The target is the chemotaxis protein histidine kinase CheA from Rhodobacterales; the sequence may cover only one domain of it.

Target, CheA: MIEHQKDLSYDDRIAQVRKRFIHTLKDRLDDVLNVVQGEPESSGGETHVRKVHRLLHDMSGNAAMLELDTIEQIVRKGVDIAEHVDTTGADLTQTQITALEAIIQDAHAAAAQLREHYSTL

Starting binder, a nanobody (numbered sequentially along the chain): QVQLVESGGGLVQAEGSLRLSCLVSGDTSRILIMGWYRQAPGKQREFVARIYLSGSTDYADSVRGRFTISKDNSKKTLYLQMGSLQPEDTAVYYCRLGSVVSYWGQGTQVTVSS

Modelled complex:
């Protein structure tokens, strides 16, 4: 990128942030999947379910800010599941794990389309 | 390109039922989300129901338990089964498909009389 483009508008800066976020989506989704499929115990004062909720909520918030509606809606479904379970103090059931895995698979499909759509030299 | 045609709207008495259809033409291989929205006179368009590629569903609280979204991939058709209809369900109903971009139908009128 040349220096001239960095002097451009707020919209150009948002476009660069959007491309960087899209680049991170696969790794973010892989991380969430690992937590969903991992052991229910966690360290560092954060429960397994709370970590799933936090990771999905962060991703949903970034997607919303960057106006990536489809992936935001997909990830938001996962946020709602994790938030519900977290507020009850329970662990994820197998049905909830399966639902989250399906949502993550859908989000991966959305992320791949975004990488294709926003690819550059 | 993807095109959407809604049908199944009409006039129905309160407590009645209707089934809306959305026929999808074109390449649907990249569609990740399908849904229904509605707009009553003088109101903003609001979410009604959504179905994901995985088959998971979401509903607005106002329709949960009364409406059912479904799809038939072989017919390239999205459905909204509406039961226990009330006058406040009166609106133009729109089909929406989501990929990187959104596709919208032209809408079908549903009118629920008391």
């Amino acid at each position: 990128m040349i220096e001239h483009q960095k002097d451009l508008s707020y919209d150009d800066r948002i476009a660069q942030v959007r491309k960087r976020f899209i680049h991170t989506l696969k790794d973010r989704l892989d991380d969430v999947l690992n937590v969903v499929q991992g052991e229910p115990e966690s360290s560092g004062g954060e429960t397994h379910v709370r970590k799933v909720h936090r990771l999905l909520h962060d991703m949903s918030g970034n997607a919303a800010m960057l106006e990536l509606d489809t992936i935001e809606q997909i990830v938001r479904k996962g946020v709602d599941i994790a938030e519900h379970v977290d507020t009850t103090g329970a662990d994820l059931t197998q049905t909830q794990i399966t639902a989250l895995e399906a949502i993550i698979q859908d989000a991966h499909a959305a992320a791949a389309q975004l990488r294709e759509h926003y690819s550059t030299l | 390109q993807v095109q959407l045609v809604e049908s199944g709207g009409g006039l129905v008495q309160a407590e009645g039922s209707l089934r809306l259809s959305c026929l999808v033409s074109g390449d649907t291989s990249r569609i990740l989300i399908m849904g229904w929205y509605r707009q009553a006179p003088g109101k903003q368009r609001e979410f009604v129901a959504r179905i994901y590629l995985s088959g998971s569903t979401d509903y607005a609280d106002s329709v949960r338990g009364r409406f059912t979204i479904s799809k038939d991939n072989s017919k390239k058709t999205l459905y909204l089964q509406m039961g226990s209809l009330q006058p406040e369900d009166t609106a133009v109903y729109y089909c929406r498909l989501g990929s990187v971009v959104s596709y919208w139908g032209q809408g079908t009128q549903v009118t629920v009389s008391s």

Everything below, structures and binding outcomes alike, was computed; none of these nanobodies has been made or measured in a laboratory.

The first trial was I33D, in the first CDR loop. Ile33 of the binder lay against Thr70, Gln73 and Ile74 of the target. With aspartate there, predicted binding was much weaker, and the incumbent kept Ile33. The model no longer settled on a clear placement of the binder, so no new contacts could be read. A likely reason is that a charged side chain was a poor replacement for a greasy one next to the target's Ile74.

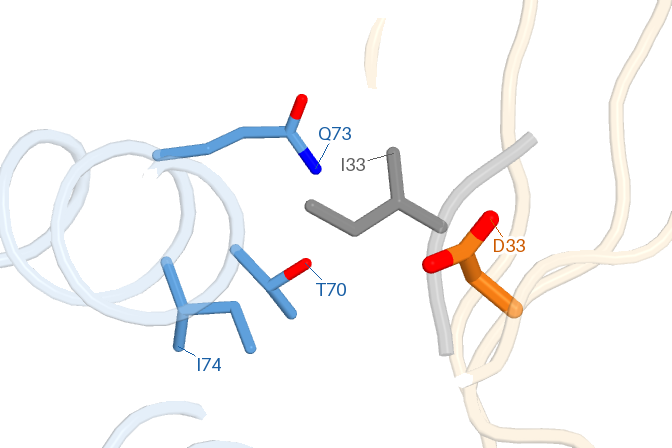
Close-up of I33D, with the old side chain in gray, the new one in orange and target residues Thr70, Gln73 and Ile74 in blue. Each close-up shows one of several predicted models, with close polar atoms joined by dashes; the text follows the consensus of the predictions, so the two can differ.

The next trial, I33L, changed the same position, where the isoleucine touched Thr70, Gln73 and Ile74. Predicted binding was about the same as the incumbent's, and the substitution was not carried forward. Leu33 met the same three target residues, while binder Asp58 lost its packing against the target's Lys77. Leucine and isoleucine are similar in size and equally nonpolar, which probably explains the small effect.

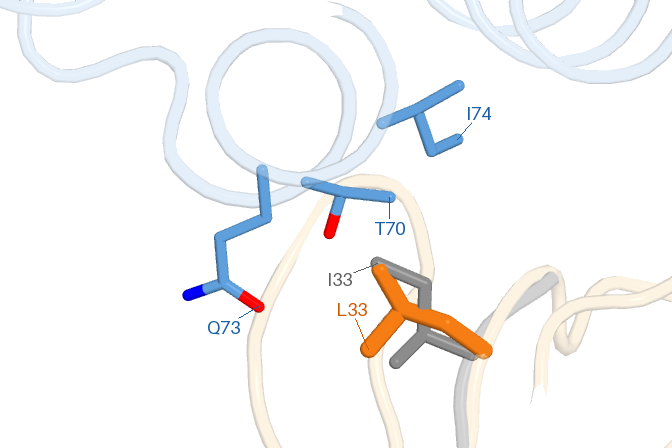
Close-up of I33L, with target residues Thr70, Gln73 and Ile74.

R30D also fell in the first CDR loop. Arg30 formed a salt bridge with the target's Glu116, packed against Gln113 and made a hydrogen bond to Gln113 through its backbone. The substitution left predicted binding much weaker, so Arg30 stayed. No trustworthy arrangement of the complex emerged. Aspartate reverses the charge, and would be expected to repel Glu116 where arginine attracted it.

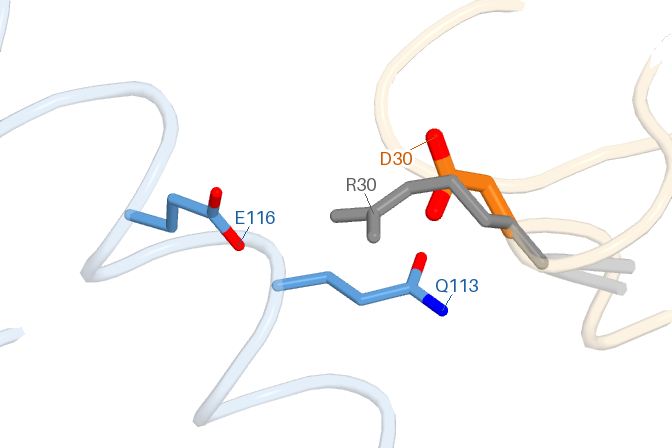
Close-up of R30D, with target residues Gln113 and Glu116.

R30Y put a large aromatic residue at the same place, in exchange for the arginine that paired with Glu116 and packed on Gln113. Here too predicted binding was much weaker, and the incumbent was unchanged. The pose was again uncertain, leaving no contacts to compare. Tyrosine can pack, but it carries no positive charge to answer Glu116. Taken with R30D, this suggests that the charge of Arg30 mattered.

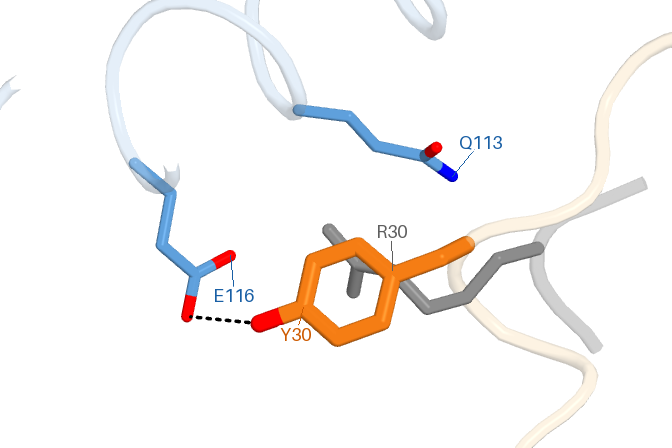
Close-up of R30Y, with target residues Gln113 and Glu116.

S99Y moved to the third CDR loop, where Ser99 made a backbone hydrogen bond to the target's Thr70. Predicted binding was weaker, and Ser99 was retained. Tyr99 packed against Thr70, Ala110 and Leu114, but the backbone hydrogen bond was gone. Elsewhere on the binder, Tyr52 gained contact with Asp106 and Ser56 a hydrogen bond to Lys77, whereas Arg30 lost its packing on Gln113, and Leu32 and Ile33 lost theirs on Thr70. The larger side chain may have gained its own contacts at the expense of the first CDR loop.

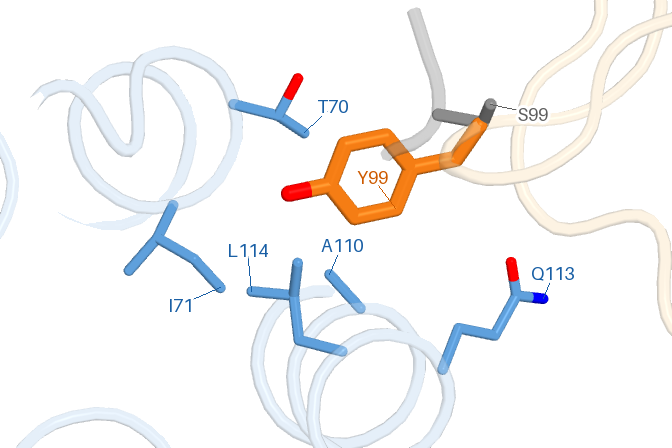
Close-up of S99Y, with target residues Thr70, Ile71, Ala110, Gln113 and Leu114.

S99H replaced the same serine and its backbone hydrogen bond to Thr70 with a ring that is smaller than tyrosine's and more polar. Predicted binding was much weaker than the incumbent's, which kept its serine. His99 packed on Thr70, Ala110, Gln113 and Leu114 and hydrogen-bonded to Gln113. Tyr52 reached Asp106, Ser56 hydrogen-bonded to Lys77 and Val100 touched Leu114, but Arg30 lost its packing on Gln113 and Ile33 its packing on Gln73. The added contacts at position 99 evidently did not make up for what was lost, though the contacts alone do not explain why histidine fared worse than tyrosine.

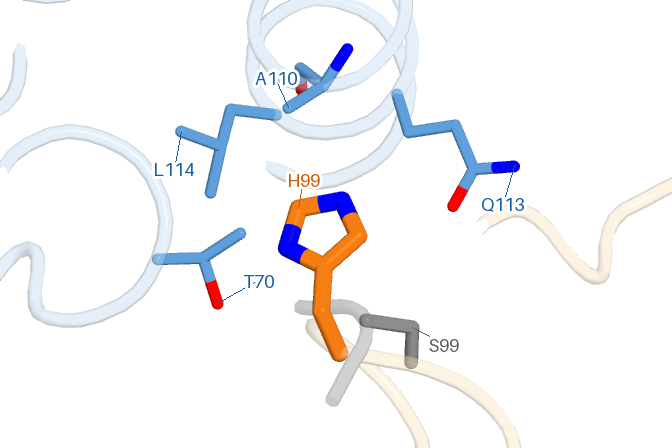
Close-up of S99H, with target residues Thr70, Ala110, Gln113 and Leu114.

S99L tested a nonpolar, non-aromatic side chain in place of the serine whose backbone bonded to Thr70. It made predicted binding much weaker, and Ser99 remained in the incumbent. The binder could not be placed with any certainty. All three replacements at this position were bulkier than serine, so size is a plausible common problem.

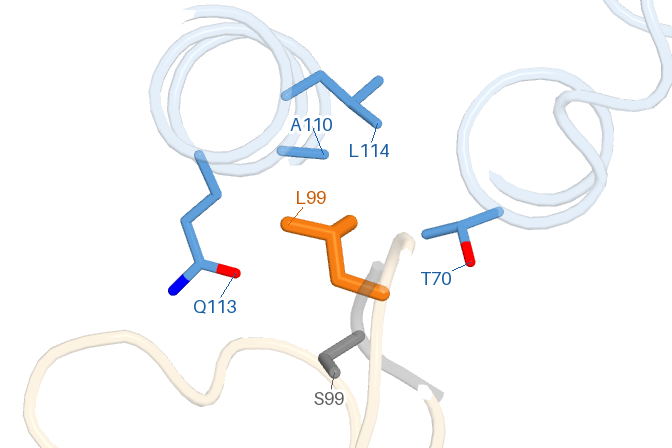
Close-up of S99L, with target residues Thr70, Ala110, Gln113 and Leu114.

S56T turned to the second CDR loop, where Ser56 made only marginal contact with the target's Lys77. Predicted binding was stronger, and Thr56 became part of the incumbent. The threonine packed on Lys77 and Ile103, and neighboring Tyr52 also came into contact with Ile103. One less favorable feature appeared: binder Asp58 now sat near the target's Asp80, which has the same charge. Threonine's extra methyl group probably helped by offering more nonpolar surface to Ile103.

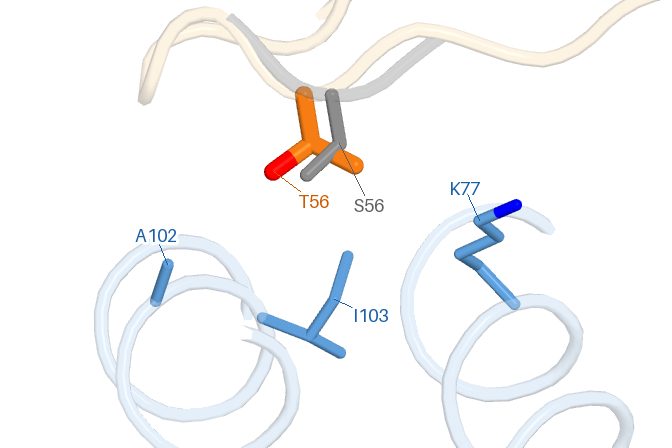
Close-up of S56T, with target residues Lys77, Ala102 and Ile103.

L53K was made in the same loop. Leu53 sat at the edge of the interface, in slight contact with Asp106 and Ala109 of the target. Predicted binding was weaker, and Leu53 was kept. Lys53 retained only a faint contact with Asp106 and none with Ala109. A positive charge near an acidic residue might have been expected to help, but no salt bridge formed. Such small changes in contact do not fully account for the result.

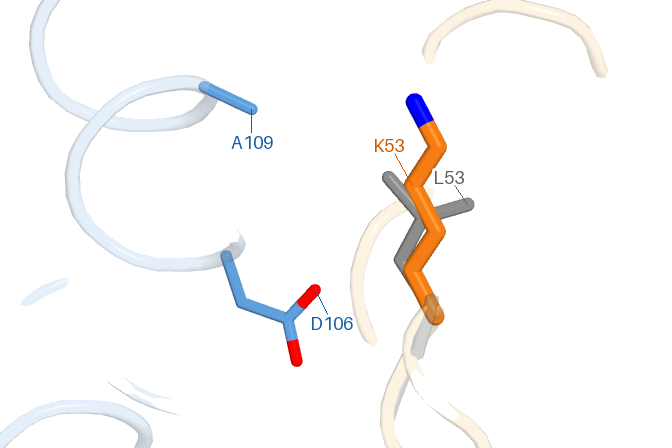
Close-up of L53K, with target residues Asp106 and Ala109.

Y52K replaced a residue in the middle of the second CDR loop's contacts. Tyr52 packed on Ile74, Lys77 and Ile103 of the target, and its side chain hydrogen-bonded to the backbone of Gln73. Predicted binding was much weaker with lysine, so the incumbent held on to Tyr52. The model offered no dependable pose. Lysine lacks an aromatic ring and brings a positive charge toward the target's Lys77, a likely source of repulsion.

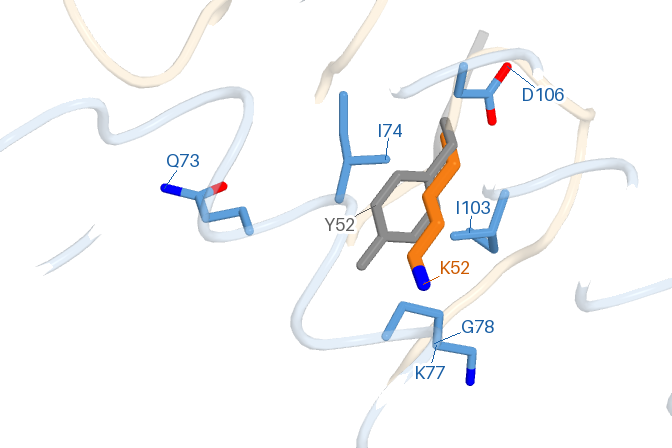
Close-up of Y52K, the variant laid onto the earlier design's pose, with target residues Gln73, Ile74, Lys77, Gly78, Ile103 and Asp106.

D58Q altered a charged contact. Asp58 packed on the target's Lys77 and formed a salt bridge with it, while lying near the like-charged Asp80. Predicted binding was much weaker, and Asp58 stayed. Where the variant would sit on the target was left unresolved. Glutamine is polar but neutral, so it would ease any repulsion from Asp80 yet could not keep the salt bridge to Lys77, which was probably the greater loss.

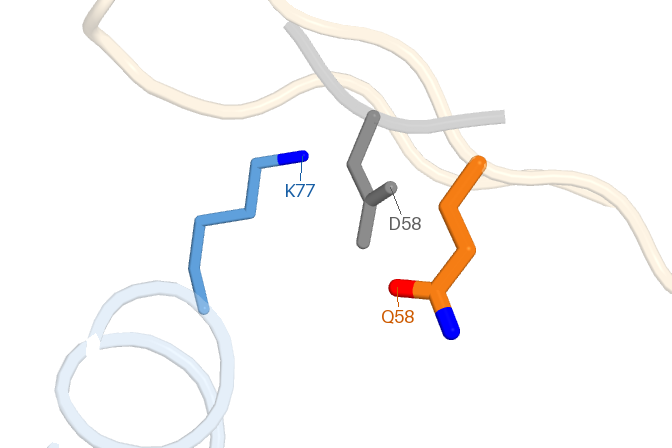
Close-up of D58Q, with target residue Lys77.

Y52R returned to the tyrosine that packed on Ile74, Lys77 and Ile103 and bonded to the Gln73 backbone. Predicted binding was much weaker, and the substitution was dropped. As with lysine, no reliable pose was found. Arginine is longer than lysine but shares its positive charge, so the same inference applies: a positive charge suits this site beside Lys77 poorly.

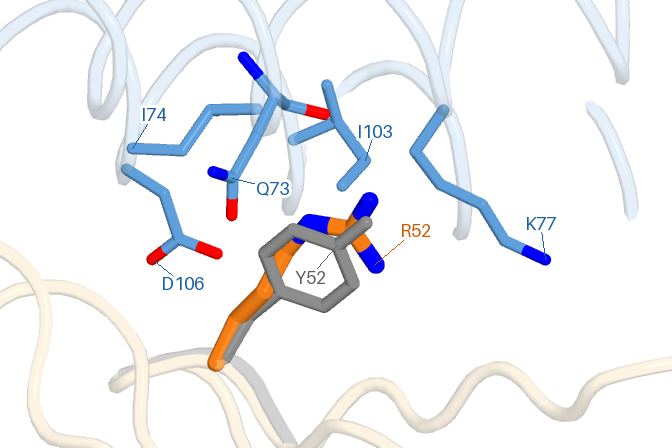
Close-up of Y52R, the variant laid onto the earlier design's pose, with target residues Gln73, Ile74, Lys77, Ile103 and Asp106.

G98D was made in the third CDR loop, where Gly98 had no side chain and only grazed the target's Thr70. Predicted binding was stronger, and Asp98 joined Thr56 in the incumbent. The aspartate packed on Thr70 and hydrogen-bonded to Gln73, although it also lay close to Asp69, which carries the same charge. The new polar contacts seem to have outweighed that repulsion.

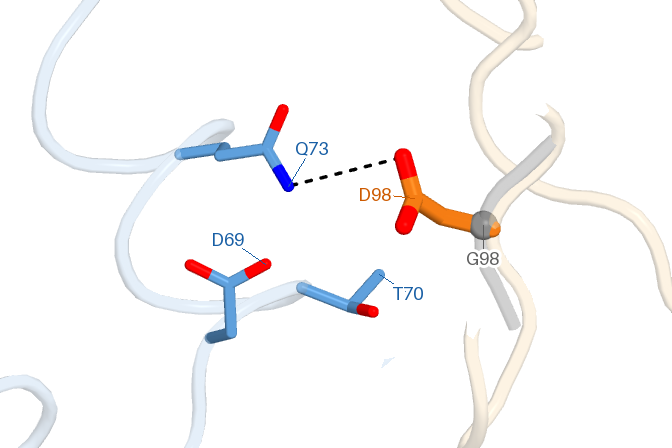
Close-up of G98D, with target residues Asp69, Thr70 and Gln73.

Y52F removed only the hydroxyl group from Tyr52, and with it the means of hydrogen-bonding to the Gln73 backbone; the tyrosine's other contacts were with Ile74, Lys77 and Ile103. Predicted binding was stronger, and Phe52 was carried forward. The phenylalanine kept those three contacts and also packed on Gln73. Nearby, Arg50 packed on Gln73, Thr56 on Lys77, and the backbone of Thr57 hydrogen-bonded to Lys77. The aromatic ring thus appeared to matter more than the hydroxyl in this largely nonpolar spot.

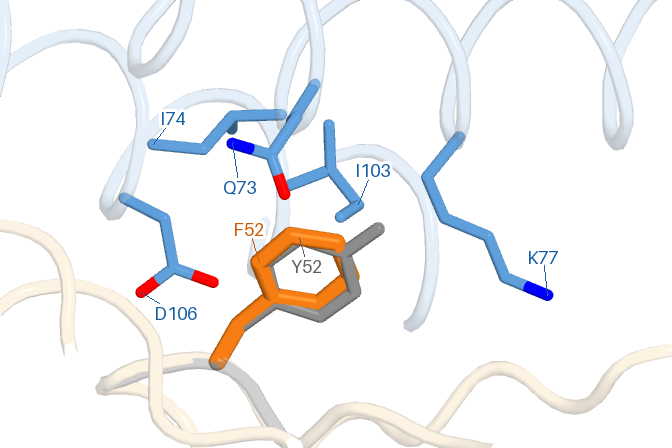
Close-up of Y52F, with target residues Gln73, Ile74, Lys77, Ile103 and Asp106.

R50Q, also in the second CDR loop, replaced an arginine that hydrogen-bonded to the target's Gln73 and packed against it. Predicted binding was weaker, and Arg50 stayed in the incumbent. Gln50 made little more than passing contact with Gln73, and Phe52 lost its packing on that residue as well. Glutamine is shorter than arginine, which may be why it engaged Gln73 less well.

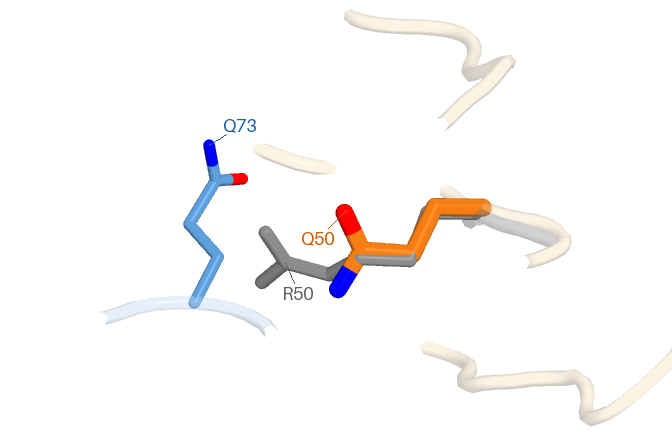
Close-up of R50Q, with target residue Gln73.

L32W put a much larger side chain in the first CDR loop, where Leu32 packed on Thr70, Ala109, Ala110 and Gln113 of the target. Predicted binding was much weaker, and Leu32 was retained. Trp32 still packed on Thr70, Ala110 and Gln113 and gained a hydrogen bond to Gln113, but it lost Ala109, and binder Ser54 lost its packing on Ala102. Tryptophan was probably too bulky for a site that leucine filled well.

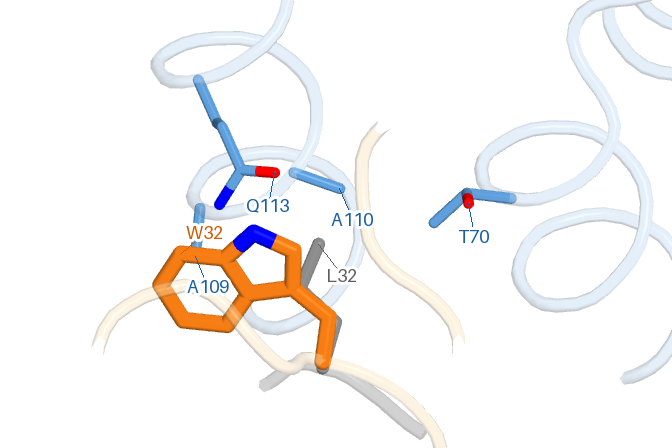
Close-up of L32W, with target residues Thr70, Ala109, Ala110 and Gln113.

The best design overall was therefore the starting nanobody with S56T + G98D + Y52F. Its predicted binding was much stronger than the start's, and its interface was modelled with confidence. In that final model, Arg96 of the binder formed a salt bridge with the target's Asp69, beside Asp98.

Final binder: QVQLVESGGGLVQAEGSLRLSCLVSGDTSRILIMGWYRQAPGKQREFVARIFLSGTTDYADSVRGRFTISKDNSKKTLYLQMGSLQPEDTAVYYCRLDSVVSYWGQGTQVTVSS

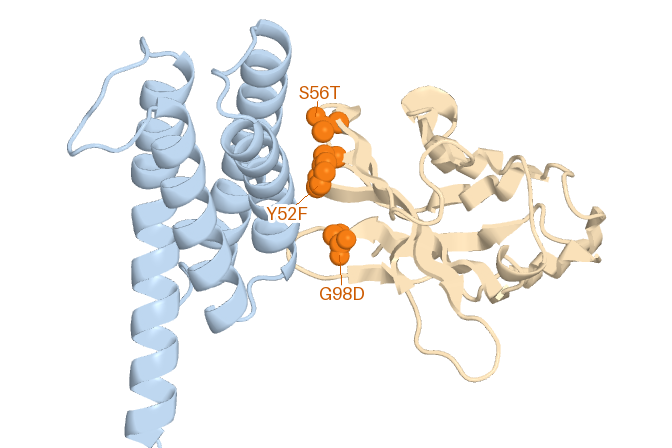
The whole final complex, with the target in pale blue, the binder in pale orange and the side chains that differ from the start as orange spheres.

For this target, the predictions favored a nonpolar center with matched charges around it. Position 52 wanted an aromatic, uncharged side chain against Ile74, Lys77 and Ile103; phenylalanine did better than tyrosine, and lysine and arginine did badly. Threonine at 56 added to the same patch. Position 33 accepted isoleucine or leucine but not aspartate, and position 32 favored leucine over tryptophan.

Among the charged positions, Arg30 faced Glu116 and Asp58 faced Lys77, and neither tolerated the replacements tried. Arg50 was favored for its hold on Gln73. Aspartate at 98 helped despite its acidic neighbor Asp69, so like charges nearby were not always decisive. Position 99 favored a small serine, with its backbone bonded to Thr70, over tyrosine, histidine or leucine. Leucine at 53 was preferred to lysine, for reasons the contacts leave unclear.

The things to avoid, on these predictions, are positive charge beside Lys77, loss or reversal of the charges that pair with Glu116 and Lys77, and extra bulk at positions 32 and 99, even where it brings new contacts.